# Shaping a nanobody against XisI

The target is the XisI protein from Spirosoma. Its binding site combines a largely polar loop with a hydrophobic patch that runs along a helix.

Target sequence: MDTKITTYSAIVTQWLDEFVTRMNGGRSSEYELIADETHHHYQVIRTGWRKDVFEYNVVFHFQIKPTGKVWLLVNNTDILVTDDLIERGIPALDIVIGFLPEFMRSYSGFAVA

Starting nanobody: QVQLVETGGGLVQAGGSLRLSCVASGGDITNYVFGWFRQAPGKERDFVAGIIWNNGQTYYQDSVKGRFTISRDNAKNTVYLQMNSLKPEDTAVYYCKAVLPYYSGDDEDYDVWGRGTLVTVSS

Predicted structure:
């Protein structure tokens, strides 16, 4: 349990950090990783001004639950992040697409809960 | 406010094909999850196929896998259901549904249904 959570936290955090680095291009701080290592919530947010509008968006939100399952709560991108997580060693049955309505989860190939 | 209109229903012979369209209007659909459902007379609405709009990932009820294909066209804000190898058991009113999954804590976080389109498959 602790080893699973530690391993999955590292995979998720590394993936998110690589995403942030790529999106900022070395010169921006618009994308930021916010991590709560106590409750295992990992977000990437984007903030910035576009003309007269302050933009604030949650780009990704993962939660690793005490069961060791990785819940994808928010994905506001066109990236298939779950494929990348599988390639990095998180089994599909340890991933829940949490924003997917419950009636679709049993058809997703991932865990229902 | 997002609104959905289905078209493409009709009468078709068994073994035939039909393509349903669901046109979304009235809002940004980028973060929506879409589904096709169907309701045969005297039955409850059953899930048929689903798609995540922003990444194109699809999901299918086992009974339609390999015969039906859900897809979307970003330029037209349209979700399609291509139905091939149709059987009389596919006869139903087909409904498009859209769900905005992450707007928690806001009263506008709700599902939207279209009015449905009738598909009749004759033997």
């Amino acid at each position: 349990m602790d080893t699973k959570i530690t391993t999955y936290s590292a995979i998720v955090t590394q993936w998110l950090d690589e995403f942030v680095t790529r999106m900022n291009g070395g010169r921006s701080s618009e994308y930021e990783l916010i991590a709560d290592e106590t409750h295992h919530h990992y977000q990437v947010i984007r903030t910035g001004w576009r003309k007269d509008v302050f933009e604030y968006n949650v780009v990704f939100h993962f939660q690793i639950k005490p069961t060791g399952k990785v819940w994808l709560l928010v994905n506001n991108t066109d990236i298939l992040v779950t494929d990348d997580l599988i390639e990095r060693g998180i089994p599909a049955l340890d991933i829940v697409i949490g924003f997917l309505p419950e009636f679709m989860r049993s058809y997703s190939g991932f865990a229902v809960a | 406010q997002v609104q959905l209109v289905e078209t493409g229903g009709g009468l078709v012979q068994a073994g035939g094909s039909l393509r349903l369209s669901c046109v979304a209007s009235g809002g940004d659909i980028t973060n929506y999850v879409f589904g096709w459902f169907r309701q045969a007379p005297g039955k409850e609405r059953d899930f048929v196929a689903g798609i995540i709009w922003n990444n194109g990932q699809t999901y299918y009820q086992d009974s339609v896998k390999g015969r039906f294909t859900i897809s979307r066209d970003n330029a037209k804000n349209t979700v399609y259901l291509q139905m091939n190898s149709l059987k009389p058991e596919d006869t139903a009113v087909y409904y498009c549904k859209a769900v905005l999954p992450y707007y928690s804590g806001d009263d506008e976080d709700y599902d939207v249904w279209g009015r449905g389109t009738l598909v009749t498959v004759s033997s």

Numbering runs sequentially along each chain, without an antibody scheme. The target's loop region, N75 to L80, meets binder N54 and N55 in CDR2. Its hydrophobic patch, including F99, L100, P101, F103, M104 and Y107, meets residues from the nanobody's CDRs and framework.

Every structure here is computed, and every verdict rests on a predicted interface score, with no affinity measured. Each step modifies the template, meaning the best design so far.

## The CDR edges and the helical patch

What does T to S at position 30 do? The score is about the same, so the template stays. Neither side chain at this CDR1 position keeps steady contact with the target.

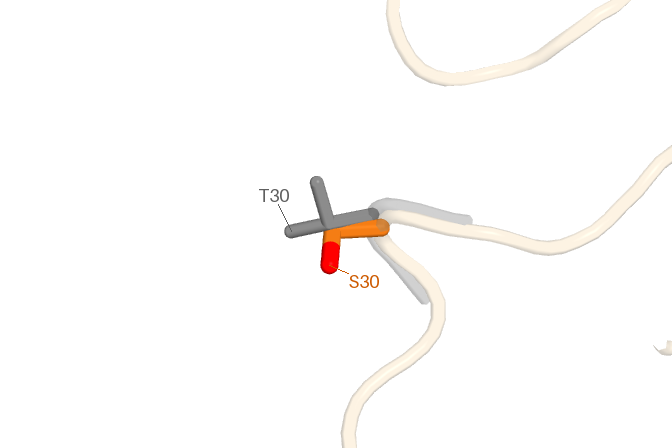
T to S at position 30, with the old side chain gray and the new one orange; target residues, blue in other close-ups, are too distant to appear. In every panel, a dashed line is a polar contact in that particular model; a bond that most other predictions lack is treated as absent in the text.

What about I to L at position 52, Y to S at 59 and Y to R at 102? The result is far inferior by the score, and the binder cannot be reliably placed. In the template, CDR2's I52 and Y59 flank target L100, while CDR3's Y102 hydrogen-bonds to the backbone of target N75. Any of the substitutions could be responsible.

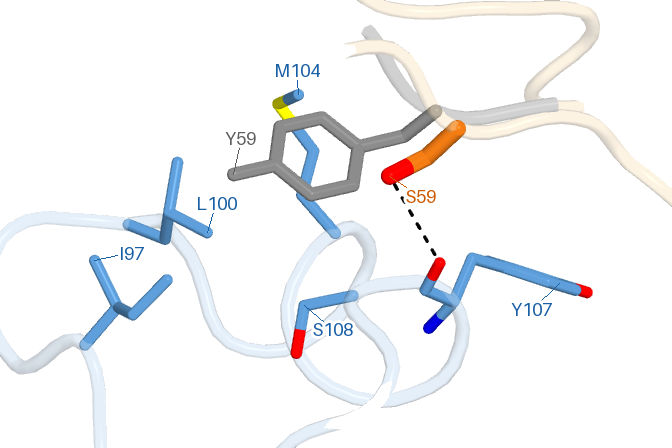
Y to S at position 59, beside target L100, Y107 and S108.

Does T to S at position 30 matter alongside L to G at 100 and E to D at 108, both in CDR3? The design is roughly level with the template and is not kept. None of these positions steadily touches the target. Nearby, binder P101 lets go of target F99, and binder Y102 of target V74 and N75, suggesting those contacts are dispensable here.

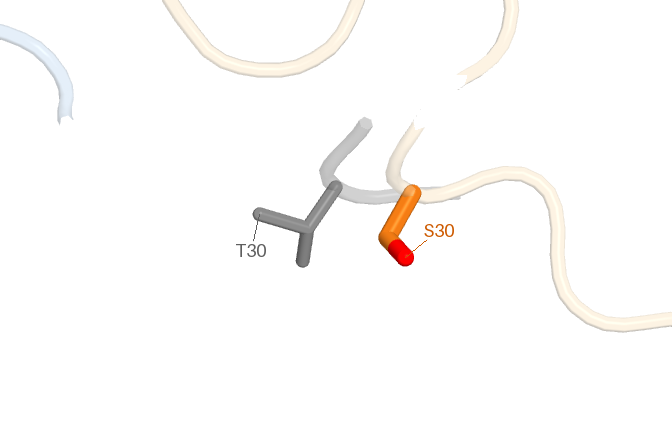
T to S at position 30, with no target residue near enough to draw.

How does Y to F at position 59 fare? It is superior by the score and becomes the template. The ring keeps target L100, Y107 and S108 and adds I97 and M104, although binder V33 loses target P101. Shedding the hydroxyl probably lets it settle better among these mostly nonpolar side chains.

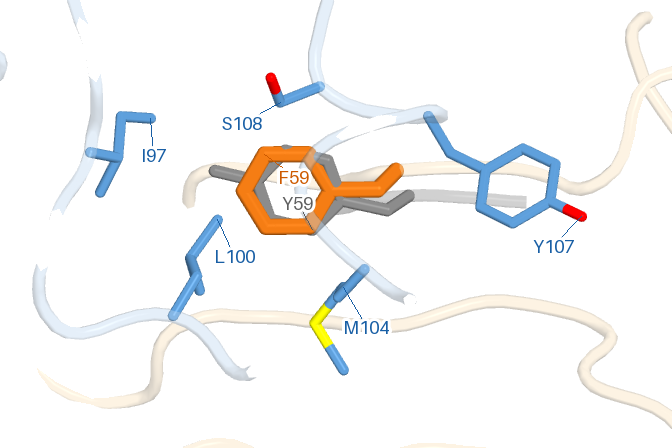
Y to F at position 59, among target I97, L100, M104, Y107 and S108.

## CDR2 and the target's loop

What follows from Q to N at position 57? The score rates it inferior. Both amides at this CDR2 position rest against target L80, so the contacts do not explain why the shorter one loses.

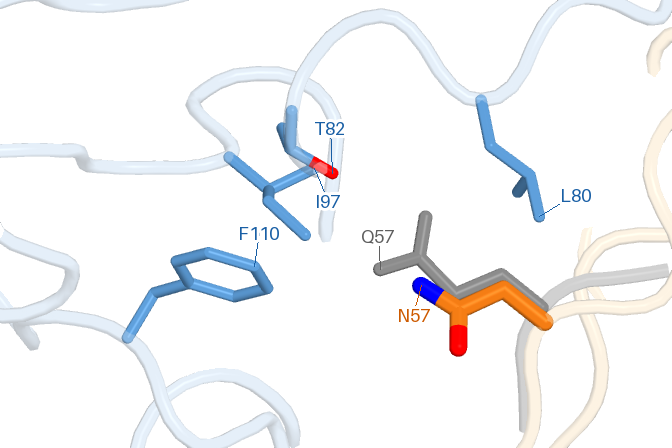
Q to N at position 57, near target L80 and T82.

And D to S at position 28, F to Y at 59 and P to Q at 101? This combination is far inferior. Position 28, in CDR1, has no lasting contact either way. The restored tyrosine lacks target I97 and Y107, and CDR3's Q101 only grazes target F99, where proline sat snugly. The binder gains contact with target P101 and F103 but loses D78 and a hydrogen bond to T77, so no single cause stands out.

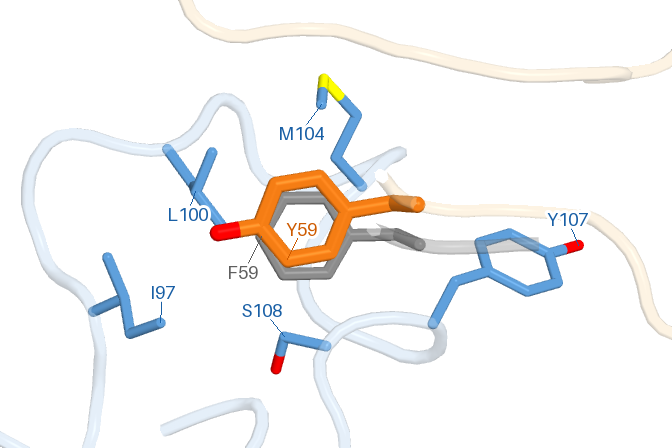
F to Y at position 59, with target I97, L100, M104 and Y107.

What happens with N to Y at position 54, Q to W at 57 and P to W at 101? By the score, the design is far inferior, and its placement is uncertain. The template's N54 hydrogen-bonds to the backbone of target N75 and T77, its Q57 meets target L80, and its P101 meets target F99. The added aromatic bulk may crowd this region.

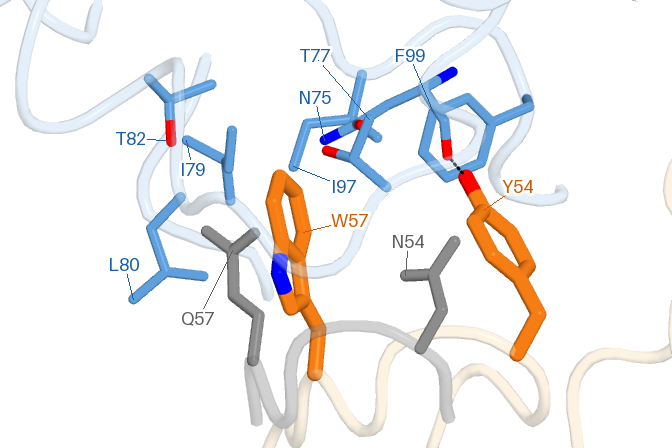
Q to W at position 57 and N to Y at 54, near target N75, T77 and L80.

How about N to K at position 55 alone? It proves far inferior. Asparagine lies against target D78 and L80, whereas lysine moves to N75 and F99 and hydrogen-bonds to the N75 backbone. Binder N54 meanwhile loses its bond to target T77. The long side chain seems to disturb its neighbour without pairing with the acidic D78.

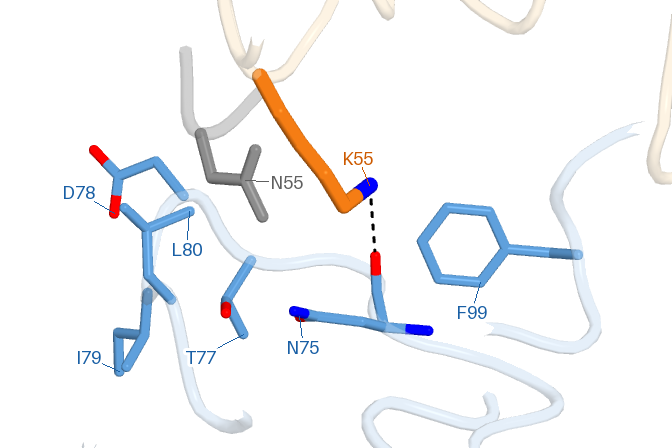
N to K at position 55, beside target N75, D78, L80 and F99.

What does N to Y at position 55 bring? An inferior score. Tyrosine retains target D78 and L80 and also reaches N75, I79 and F99. Wider contact is thus no guarantee of improvement; perhaps the ring covers polar loop groups without offering them new partners.

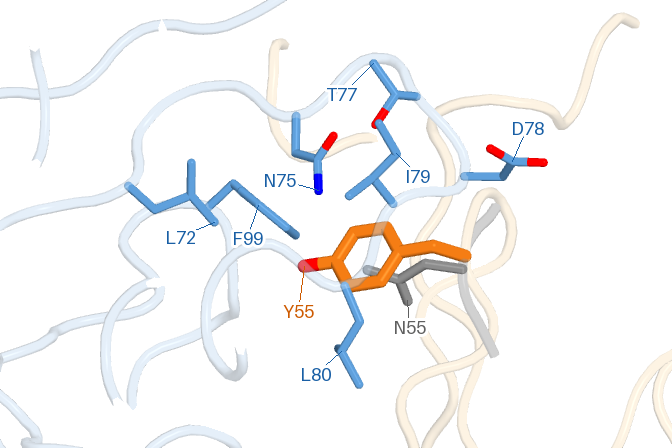
N to Y at position 55, with target N75, D78, I79, L80 and F99.

## The helical patch and its surroundings

Where do N to W at position 54, F to L at 59 and P to H at 101 lead? To a far inferior design. Binder W54 preserves the backbone hydrogen bonds, and H101 adds one to target N75, while binder Y102 loses target F99. Leucine holds target Y107 and S108 but gives up I97, L100 and M104. That loss is a plausible cause, though this step does not isolate it.

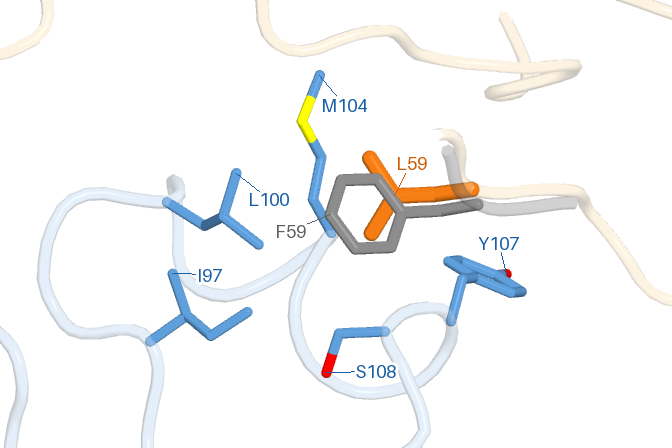
F to L at position 59, facing target I97, L100, M104, Y107 and S108.

What is the effect of F to Q at position 59 by itself? The score marks it far inferior, and no dependable binding arrangement emerges. Phenylalanine spans target I97, L100, M104, Y107 and S108, a surface that a flexible polar amide presumably cannot cover as well.

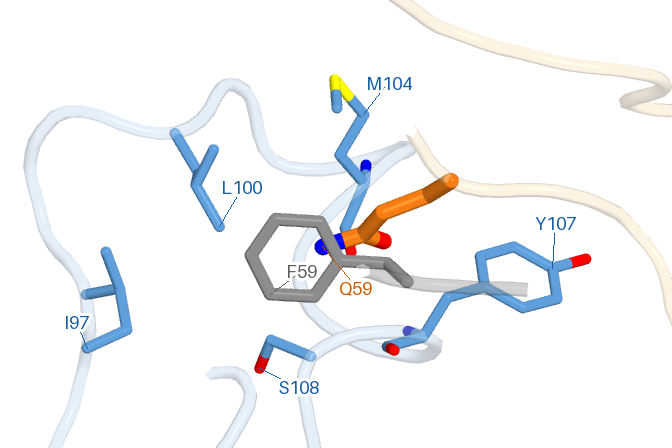
F to Q at position 59, near target I97, L100 and M104.

And F to W at position 59? Tryptophan is inferior by the score. It keeps target L100, M104, Y107 and S108 but misses I97, and the binder's framework F47 loses target F103. The larger ring may fit less neatly and shift the neighbouring surfaces.

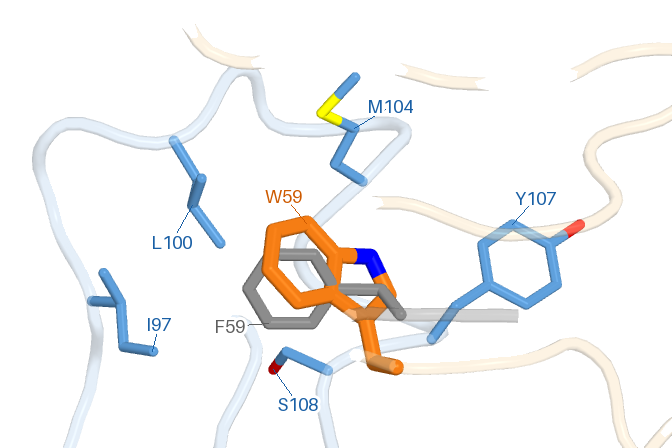
F to W at position 59, among target I97, L100, M104 and Y107.

What comes of N to D at position 31, F to Q at 59 and P to L at 101? The outcome is far inferior, with no trustworthy model of the complex. In the template, CDR1's N31 only brushes target N76, and binder P101 leans on target F99. Since glutamine at 59 causes a large drop alone, little can be learned about its companions.

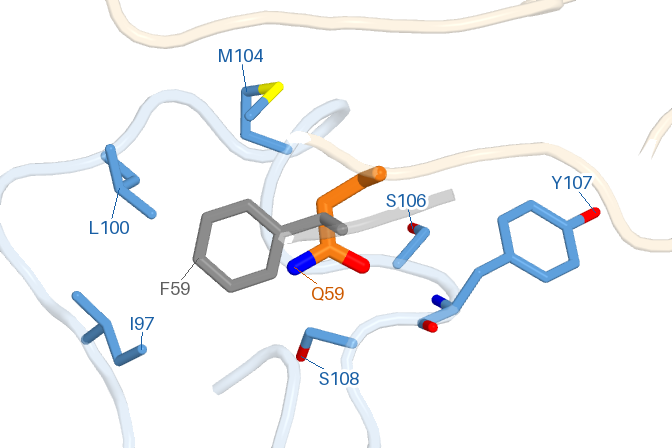
F to Q at position 59, with target L100, M104, S106 and Y107.

How do N to S at position 55, F to N at 59 and P to H at 101 perform? They are far inferior together, leaving the binder's position unresolved. The replaced residues touch the target's loop, helical patch and F99, respectively. Another polar amide at 59 is a likely contributor, though it is not tested alone.

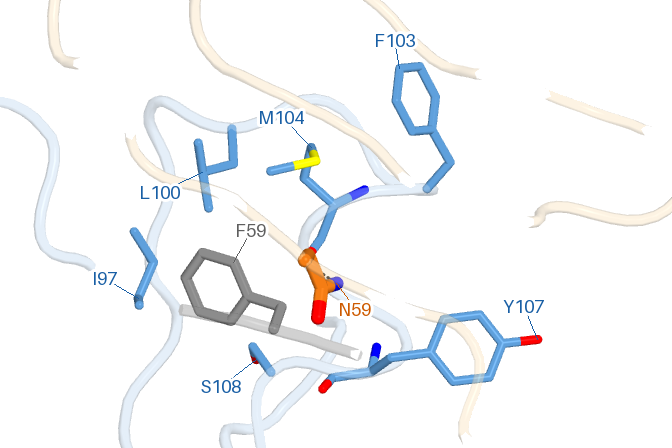
F to N at position 59, beside target I97, L100, F103 and M104.

## Across the three CDRs

What about N to T at position 31, N to T at 55 and Y to N at 102? This design is superior by the score, and all three substitutions enter the template. Binder T31 still skims target N76, and T55 still sits against target D78 and L80. Binder Y102 had a hydrogen bond to target N76 and contact with F99, whereas N102 only lightly touches target L73, V74 and N76. These contacts do not explain the gain, and no one substitution can claim it.

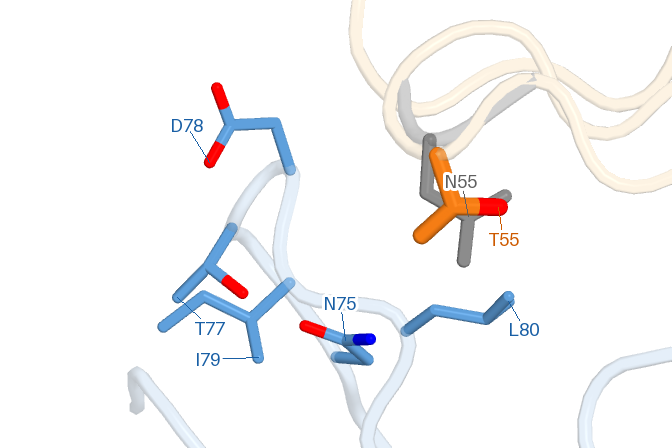
N to T at position 55, next to target D78 and L80.

What does V to F at position 99 do in CDR3? It gives a superior score and is carried forward. Valine touches target P101, while phenylalanine extends to F103 and M104 as well. The ring probably covers hydrophobic surface that valine is too short to reach.

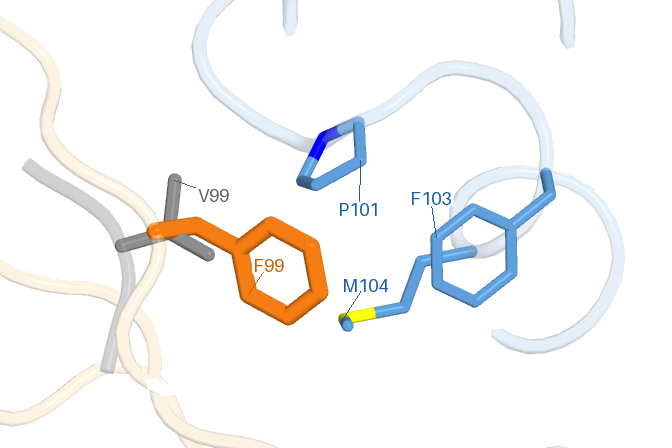
V to F at binder position 99, with target P101, F103 and M104.

How does CDR2 respond to G to L at position 50, I to V at 52 and T to Y at 55? The design is far inferior, and its contacts cannot be predicted with confidence. In the template, G50 just reaches target M104, I52 rests on target F99 and L100, and T55 meets target D78 and L80. Tyrosine at 55 has already fared poorly, but crowding at 50 or reduced reach at 52 may also contribute.

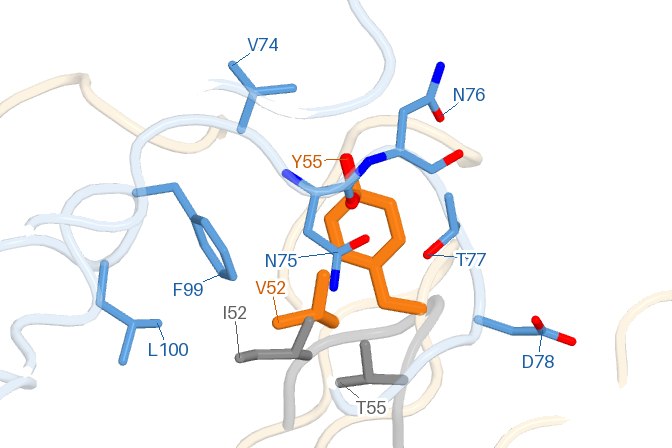
T to Y at position 55 and I to V at 52, near target D78, F99 and L100.

## The whole interface

The best design is the template that gained phenylalanine at 99. It carries N to T at positions 31 and 55, Y to F at 59, V to F at 99 and Y to N at 102. It is far superior to the start by the score, with a confidently predicted interface.

Final sequence: QVQLVETGGGLVQAGGSLRLSCVASGGDITTYVFGWFRQAPGKERDFVAGIIWNTGQTFYQDSVKGRFTISRDNAKNTVYLQMNSLKPEDTAVYYCKAFLPNYSGDDEDYDVWGRGTLVTVSS

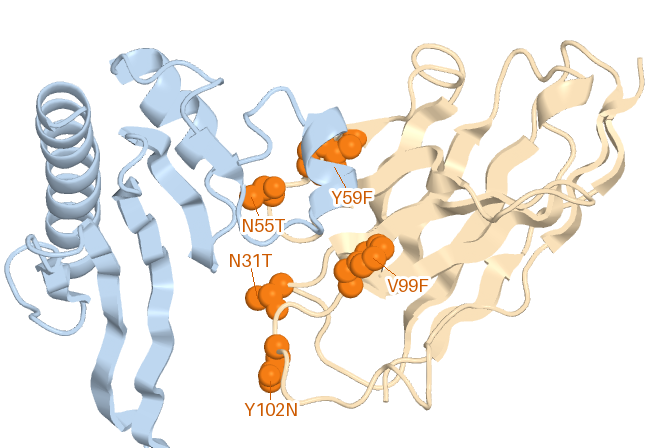
The final complex, with the target pale blue, the binder pale orange and the side chains that differ from the start as orange spheres.

The predictions favor phenylalanine at binder positions 59 and 99, each supported by a single substitution. The first covers target L100, M104, Y107 and S108, and the second target P101, F103 and M104. Binder V33, F37, F47 and I52 complete this hydrophobic face, with Q61 beside target Y107, though none is tested alone.

At the target's loop, the predictions favor modest, uncharged polar residues on the binder: N54 bonding to the backbone of target N75 and T77, threonine or asparagine at 55 against target D78 and L80, and glutamine over asparagine at 57. They argue against lysine or tyrosine at 55, and against a polar side chain or a larger ring at 59.